Student: Which surface of the target, a DUF7344 domain-containing protein from Natronorubrum, does this antibody Fv cover?

The target is: MSLQRDTLEPETVYSLLANRVRGYLLSYLSATNRTTVPEAARRIANWQREATATTFESDRTAVLVQLIHNHLPRLSQYDIVEYDRTTEEITPGSNFEAVAPYVSDLEISVDHQ

The starting antibody is: VH: QVQLVQSGAEVKKPGASVKVSCKVSGYTITDLFMHWVRQAPGKGLEWMGGFHPEFGLRIYAQKFQGRVTMTEDTSTDTAYMELSSLRSEDTAVYYCATPYGGIFGENALDPWGRGTLVTVSS VL: QSALTQPPSASGSPGQSVTISCTGTSSDFEGDDDLSWYQQHPGKAPKLMIYEVSKRPSGVPDRFSGSKSGNTASLTVSGLQAEDEADYYCSSQDDFTLKTVFGTGTKVTVL

This is the structural model for those sequences.
Amino acid sequence: MSLQRDTLEPETVYSLLANRVRGYLLSYLSATNRTTVPEAARRIANWQREATATTFESDRTAVLVQLIHNHLPRLSQYDIVEYDRTTEEITPGSNFEAVAPYVSDLEISVDHQ
Amino acid sequence: QVQLVQSGAEVKKPGASVKVSCKVSGYTITDLFMHWVRQAPGKGLEWMGGFHPEFGLRIYAQKFQGRVTMTEDTSTDTAYMELSSLRSEDTAVYYCATPYGGIFGENALDPWGRGTLVTVSS
Amino acid sequence: QSALTQPPSASGSPGQSVTISCTGTSSDFEGDDDLSWYQQHPGKAPKLMIYEVSKRPSGVPDRFSGSKSGNTASLTVSGLQAEDEADYYCSSQDDFTLKTVFGTGTKVTVL
Repeated sequence: MSLQRDTLEPETVYSLLANRVRGYLLSYLSATNRTTVPEAARRIANWQREATATTFESDRTAVLVQLIHNHLPRLSQYDIVEYDRTTEEITPGSNFEAVAPYVSDLEISVDHQ
Repeated sequence: QVQLVQSGAEVKKPGASVKVSCKVSGYTITDLFMHWVRQAPGKGLEWMGGFHPEFGLRIYAQKFQGRVTMTEDTSTDTAYMELSSLRSEDTAVYYCATPYGGIFGENALDPWGRGTLVTVSS
Repeated sequence: QSALTQPPSASGSPGQSVTISCTGTSSDFEGDDDLSWYQQHPGKAPKLMIYEVSKRPSGVPDRFSGSKSGNTASLTVSGLQAEDEADYYCSSQDDFTLKTVFGTGTKVTVL
């Protein structure tokens, strides 16, 4: 558990959003207000596949493992998202609104249909 | 403190296979994404791939796809890299390395094993 | 895949600064925090010097610094000392696939 509380300096936010998996996840969450780890992994892998010509199945698993072990813990540490391990649900955290303007500046088009 | 202890040097003939081991201490390997990097004599570092045991995730550099297999034995905390159809160009020091801080997806690697020399000669 | 491009060599006198460049494509540098630097002395394993573009692991002197602008990252070694004579490699990682690439390497000579 991180004891570092809510220091969302612009430099930190830019660093968090520089990773394309985190950027897409937050853009998707801004549009949908909730998702799950499997759904997010599928959407992100599909987005990456359309931008590059990579192996689909390998990319989905890599994204899923990254969400679980890196991105969700990192974003939760700053209260940007909430992640329920039991339901695999991802929702905006208490600091999500503070990063929302930076997320819109990413100009990532998400498909939430 | 995480330590990586690699198997000893090997001499192989062309066409053979080699299986290099990397024993992890000070950490449980089940959450550890093990990287394998090689270095031919006088040449630079070449990433071969990585393996995460929890989901059976295998990520191989395209150059080695079809010839490399990375595995892990959780009962002994030992990772393995097996390279088949060896050629003289595969003569290199083979390193195992782990993400800095043990964080999956961290591209920075620390610590590294000391390396395993594999020599392929007729 | 393609390696990151580094100059093959760089040199400086003791006390001076040396800067090593590492140039990739936009896909190599899409994340601002996915760049690391390694020092390697002959016969030894690489040693991590910089992670996340500019951060130093514990035990690495502050005379090693990193930065990135566009598709070029830089490692600067200030106050050059004899033990800094080594090979230096940059590395980056694909955000989606975690496929990793090393730079071509730079041999630093202390004159």

Tutor: A mostly helical surface. With each chain numbered sequentially rather than by an antibody scheme, the heavy-chain loops lie along the target helix carrying Val65, Gln66, His69 and Asn70. Light-chain CDR-L3 reaches from that helix to a patch formed by target Arg20, Val21, Ile44, Trp47 and Gln48. All structures and binding outcomes here are a model's predictions, not laboratory measurements.

Student: With the starting antibody as the parent, would light-chain Phe96His help or hurt the interaction?

Tutor: Hurt, and badly, by prediction. Phe96, in CDR-L3, rests against that whole patch, while its backbone hydrogen-bonds to target Gln66. Histidine keeps a ring but is smaller and more polar, probably a poor match for the hydrophobic residues there. The variant has no reliable bound structure.

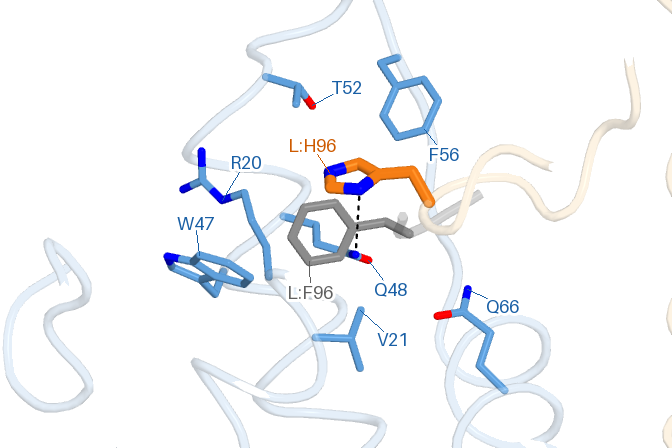
Light-chain Phe96His, with the old side chain gray, the new one orange, and target residues including Arg20, Val21 and Trp47 blue. The close-ups each come from a single predicted structure, whose polar contacts are dashed; some don't hold up in repeat predictions, and the text doesn't count them.

Student: True or false: light-chain Phe96Asn would cost the antibody some binding.

Tutor: True, a great deal is predicted to be lost. The antibody cannot be placed with confidence, so the new contacts are unknown. A short, polar amide presumably cannot replace the broad nonpolar face that phenylalanine offers target Ile44 and Trp47.

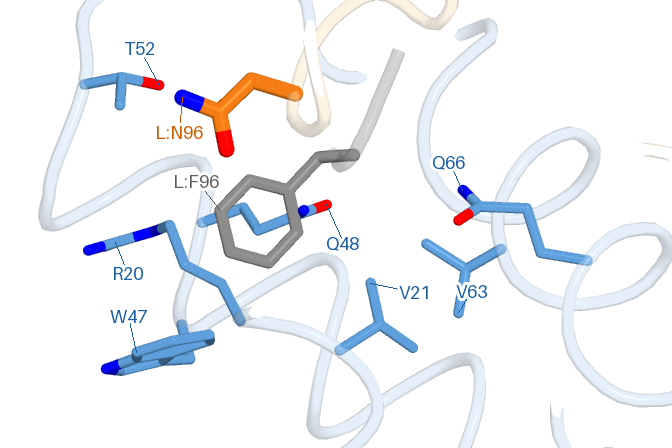
Light-chain Phe96Asn, with target Arg20, Val21, Trp47 and Gln48.

Student: What's the effect of light-chain Asp32Glu on binding?

Tutor: Neutral, as modelled, so the parent stays. This CDR-L1 residue only grazes target Ala18 with either side chain. The mutation keeps the charge, and the extra length finds no new partner.

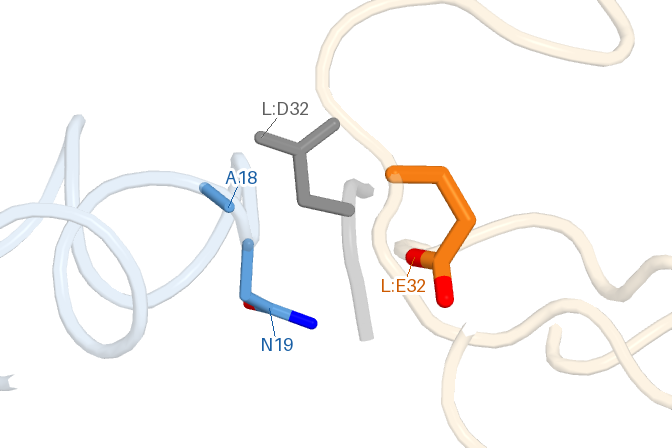
Light-chain Asp32Glu beside target Ala18 and Asn19.

Student: Would the heavy-chain Arg58His variant be a stronger or a weaker candidate?

Tutor: Neither; its predicted binding seems equivalent, and it isn't kept. Arg58, in CDR-H2, has no lasting contact with the target, and histidine just brushes target Ser58. There appears to be little at stake either way.

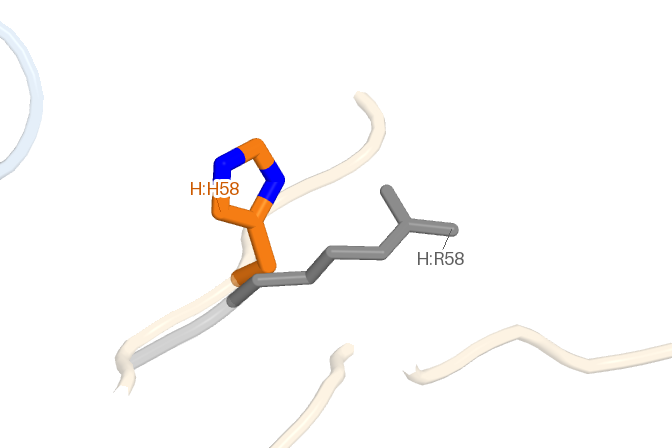
Heavy-chain Arg58His, with no target residue near enough to draw.

Student: Does light-chain Glu30Asp leave binding intact?

Tutor: Yes, essentially untouched in the prediction, and the parent is unchanged. Both acids sit in CDR-L1 at the fringe of target Arg20. With the charge preserved, such a faint contact seems indifferent to the shortening.

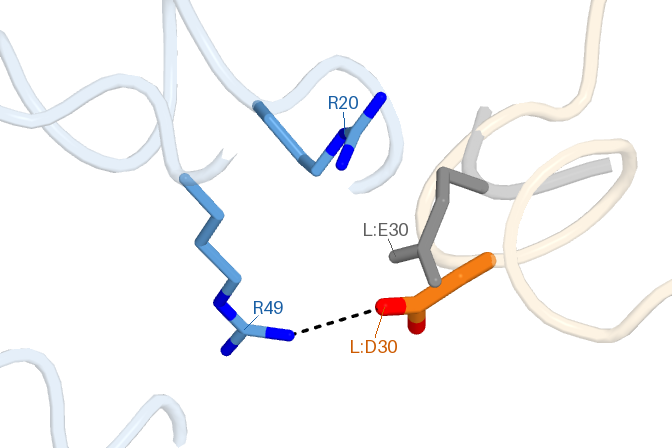
Light-chain Glu30Asp, with target Arg20 and Arg49.

Student: Would light-chain Phe96Val help or hurt?

Tutor: Hurt, the model says. The antibody binds in a different orientation, where valine has no consistent target contact. Valine is hydrophobic but short and branched, which suggests that the patch around target Trp47 needs reach or a flat ring as well as greasiness.

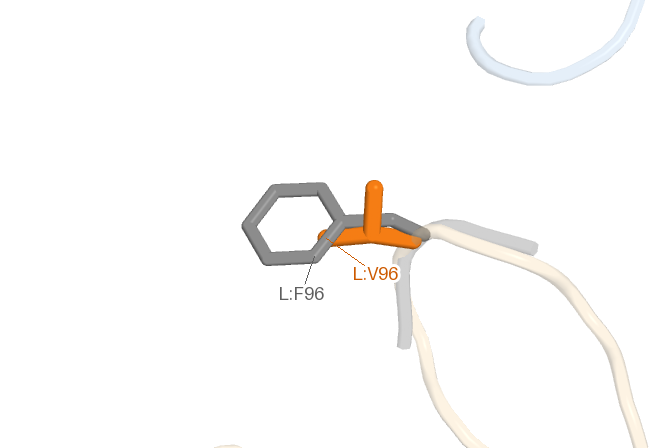
Light-chain Phe96Val, with the parent overlaid on the new pose and no target residue close enough to show.

Student: True or false: light-chain Leu98Gly would cost some binding.

Tutor: True, predicted binding falls. Leu98, in CDR-L3, leans on target Gln66. With glycine, the antibody sits differently and this position only skims target Val65 and His69. Removing the side chain takes away packing and may also loosen the loop that presents light-chain Phe96.

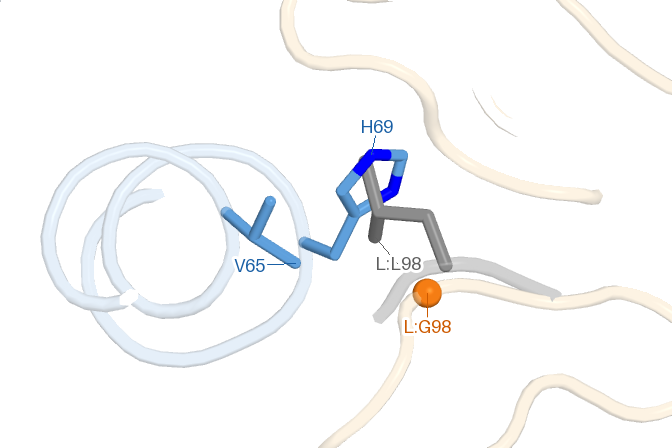
Light-chain Leu98Gly near target Val65 and His69, with the parent overlaid on the new pose.

Student: What's the effect of heavy-chain Phe104Arg?

Tutor: Neutral, by prediction, so it isn't carried forward. Phe104, in CDR-H3, lies against target Val65, Gln66 and His69, and its backbone hydrogen-bonds to Asn70. Arginine instead meets target Pro73 and Arg74 and hydrogen-bonds to Gln77. However, both it and light-chain Lys55 put positive charge near target Arg74, and heavy-chain Phe55 loses its packing against target Val65. The gains and costs plausibly cancel.

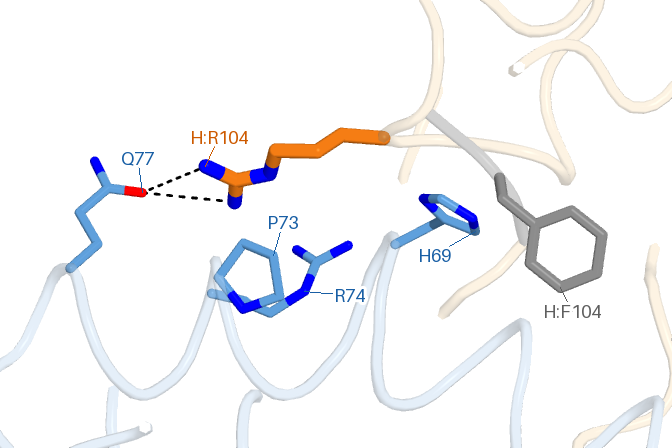
Heavy-chain Phe104Arg with target His69, Pro73, Arg74 and Gln77, the parent overlaid on the new pose.

Student: Would heavy-chain Leu57Val make a stronger or a weaker candidate?

Tutor: Weaker, it seems from the model. Leu57, in CDR-H2, covers target Thr61, Ala62 and Val65. Valine, one carbon smaller, hardly reaches Thr61 and Val65, and the backbone of light-chain Asp95 also loses its hydrogen bond to target Gln66. Leucine's length probably helps seat the antibody on this helix.

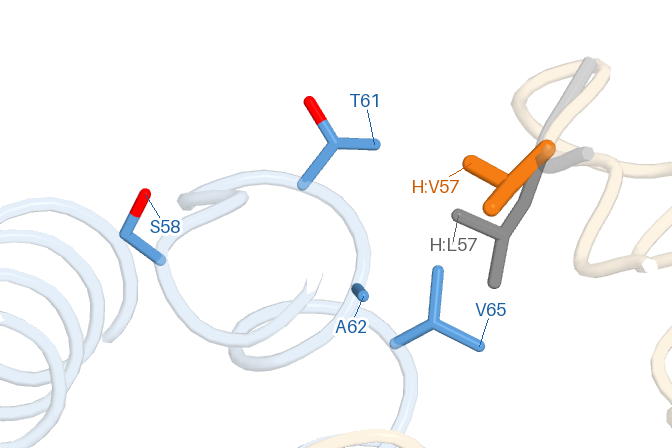
Heavy-chain Leu57Val facing target Ser58, Thr61, Ala62 and Val65.

Student: Does light-chain Phe96Thr leave binding intact?

Tutor: No, it severely impairs predicted binding, and no dependable complex emerges. Threonine is shaped much like valine but carries a hydroxyl. It likely combines too little reach with polarity that target Val21, Ile44 and Trp47 accommodate poorly.

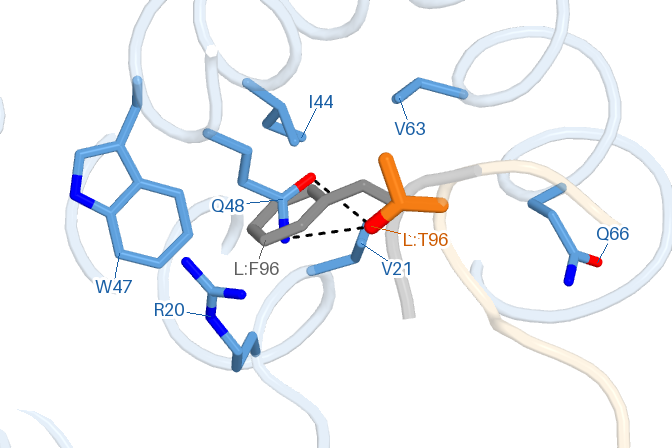
Light-chain Phe96Thr, with target Val21, Ile44, Trp47 and their neighbours.

Student: Would light-chain Phe96Gln help or hurt?

Tutor: Hurt, with a large expected loss. Again there is no trustworthy structure to compare with the parent's. Glutamine is longer than asparagine, but its flexible chain and polar tip apparently cannot stand in for a rigid hydrophobic ring against target Trp47.

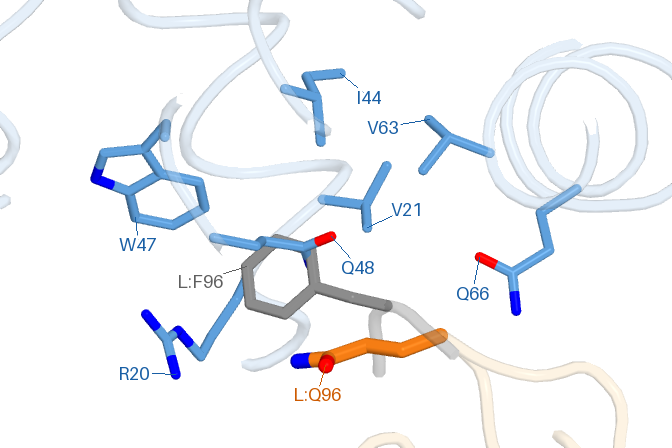
Light-chain Phe96Gln, with target Arg20, Ile44, Trp47 and their neighbours.

Student: True or false: heavy-chain Gly105Tyr would cost some binding.

Tutor: False; it is predicted to gain binding, and this variant becomes the parent. Gly105, in CDR-H3, only grazes target Asn70. Tyrosine packs against target His69, their backbones hydrogen-bond to each other, and its backbone also bonds to Asn70. Meanwhile heavy-chain Phe104 leaves target Val65, Gln66 and His69 for Arg74. The benefit may therefore come from reseating the loop as well as from adding a ring.

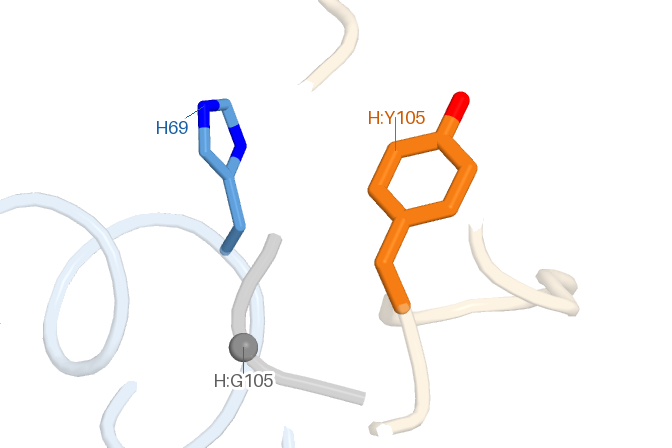
Heavy-chain Gly105Tyr beside target His69, with the previous parent overlaid on the new pose.

Student: On that parent, what's the effect of light-chain Asp95Glu?

Tutor: Positive, as computed, so the parent now carries both mutations. Asp95, in CDR-L3, hydrogen-bonds to target Asn19 and forms a salt bridge with Arg20. Glutamate trades those for packing against both residues, while keeping the hydrogen bond to the backbone of Arg20 and the one from its own backbone to target Gln66. The longer chain may fit more comfortably, though the contacts alone don't explain why the trade pays.

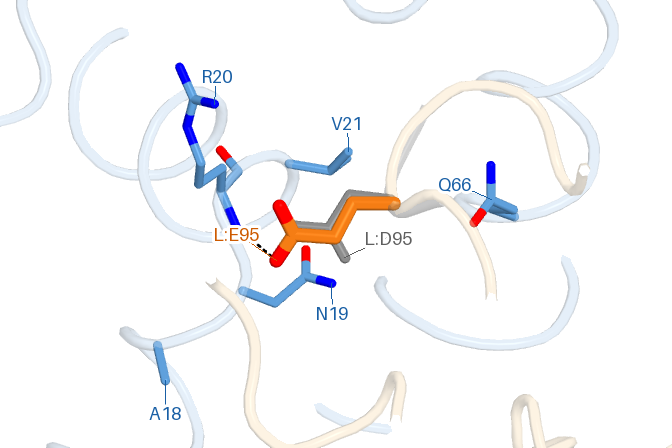
Light-chain Asp95Glu, with target Asn19, Arg20 and Gln66.

Student: Would the heavy-chain Leu57Pro variant be stronger or weaker?

Tutor: Far weaker, the prediction suggests. In this parent, Leu57 sits against target Ser58, Thr61 and Ala62; with proline, no convincing bound arrangement appears. Like valine, proline lacks leucine's reach, and its constrained backbone may also distort CDR-H2.

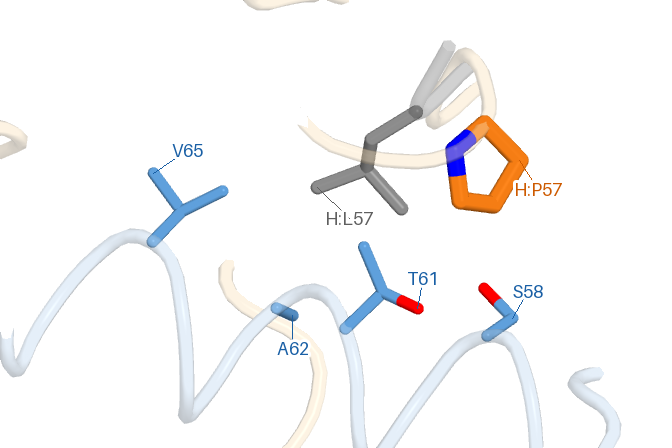
Heavy-chain Leu57Pro overlaid on the parent's pose, with target Ser58, Thr61, Ala62 and Val65.

Student: Does light-chain Asp32Glu leave binding intact in the current parent?

Tutor: No, here it impairs predicted binding. Aspartate brushes target Ala18, while glutamate makes no persistent contact. So small a difference hardly explains the result, but it shows that a mutation neutral in one parent need not be neutral in another.

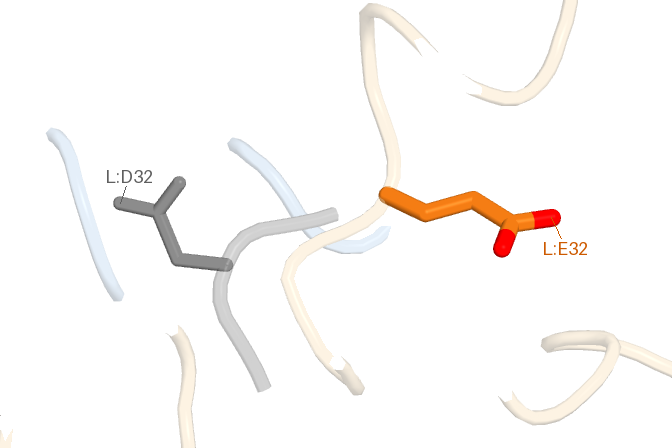
Light-chain Asp32Glu, with the parent overlaid on the new pose and no target residue near enough to draw.

Student: Would heavy-chain Asp31Pro help or hurt?

Tutor: Hurt, according to the model. The backbone of Asp31, in CDR-H1, hydrogen-bonds to target His69, whereas proline holds no stable contact. Proline restricts backbone geometry and lacks an amide hydrogen, so it may disturb the loop shape that this bond needs.

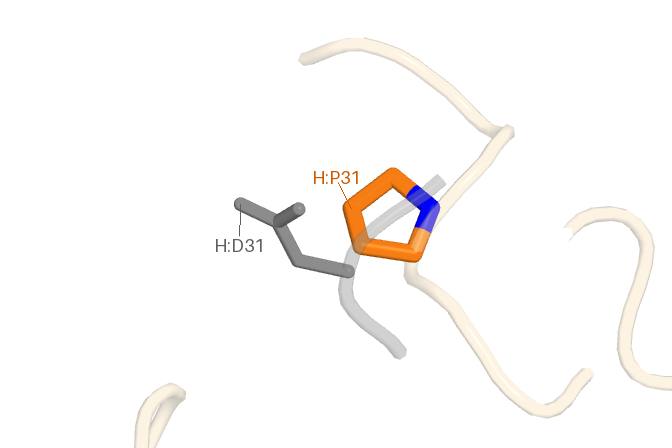
Heavy-chain Asp31Pro, with no target residue close enough to show.

Student: Which design comes out best overall?

Tutor: The one with heavy-chain Gly105Tyr + light-chain Asp95Glu. It is predicted to bind far better than the starting antibody, and its interface is modelled with confidence.

Its sequence is: VH: QVQLVQSGAEVKKPGASVKVSCKVSGYTITDLFMHWVRQAPGKGLEWMGGFHPEFGLRIYAQKFQGRVTMTEDTSTDTAYMELSSLRSEDTAVYYCATPYGGIFYENALDPWGRGTLVTVSS VL: QSALTQPPSASGSPGQSVTISCTGTSSDFEGDDDLSWYQQHPGKAPKLMIYEVSKRPSGVPDRFSGSKSGNTASLTVSGLQAEDEADYYCSSQDEFTLKTVFGTGTKVTVL

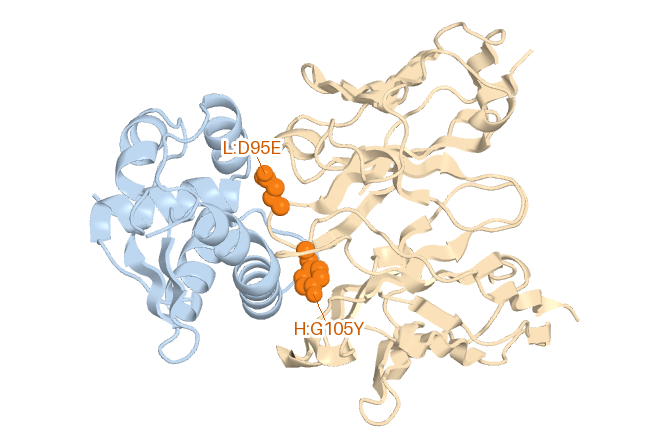
The final complex, with the target pale blue, the antibody pale orange, and heavy-chain Tyr105 and light-chain Glu95 as orange spheres.

Student: So what does this target want from a binder?

Tutor: The predictions favor a large, nonpolar ring at light-chain 96, against target Val21, Ile44 and Trp47; every replacement tried for that phenylalanine does worse. Beside it, they prefer glutamate at light-chain 95, against target Asn19 and Arg20, and leucine at light-chain 98, against target Ala62 and Gln66.

Along the helix, they favor leucine's reach at heavy-chain 57 and tyrosine at heavy-chain 105, with hydrogen bonds from the antibody backbone to target His69 and Asn70. Heavy-chain 104 is more forgiving, accepting phenylalanine or arginine in the starting antibody.

The best design also meets the target's arginines with acids: light-chain Glu30 pairs with Arg20, light-chain Asp33 with Arg22 and Arg74, and light-chain Glu52 and heavy-chain Glu106 with Arg74. No variant removes those charges, so their worth is only inferred.

The predictions argue against smaller or more polar residues at light-chain 96, glycine at light-chain 98, valine or proline at heavy-chain 57, and proline at heavy-chain 31. In the best design they also disfavor glutamate at light-chain 32, so even a conservative mutation deserves another look when the parent changes.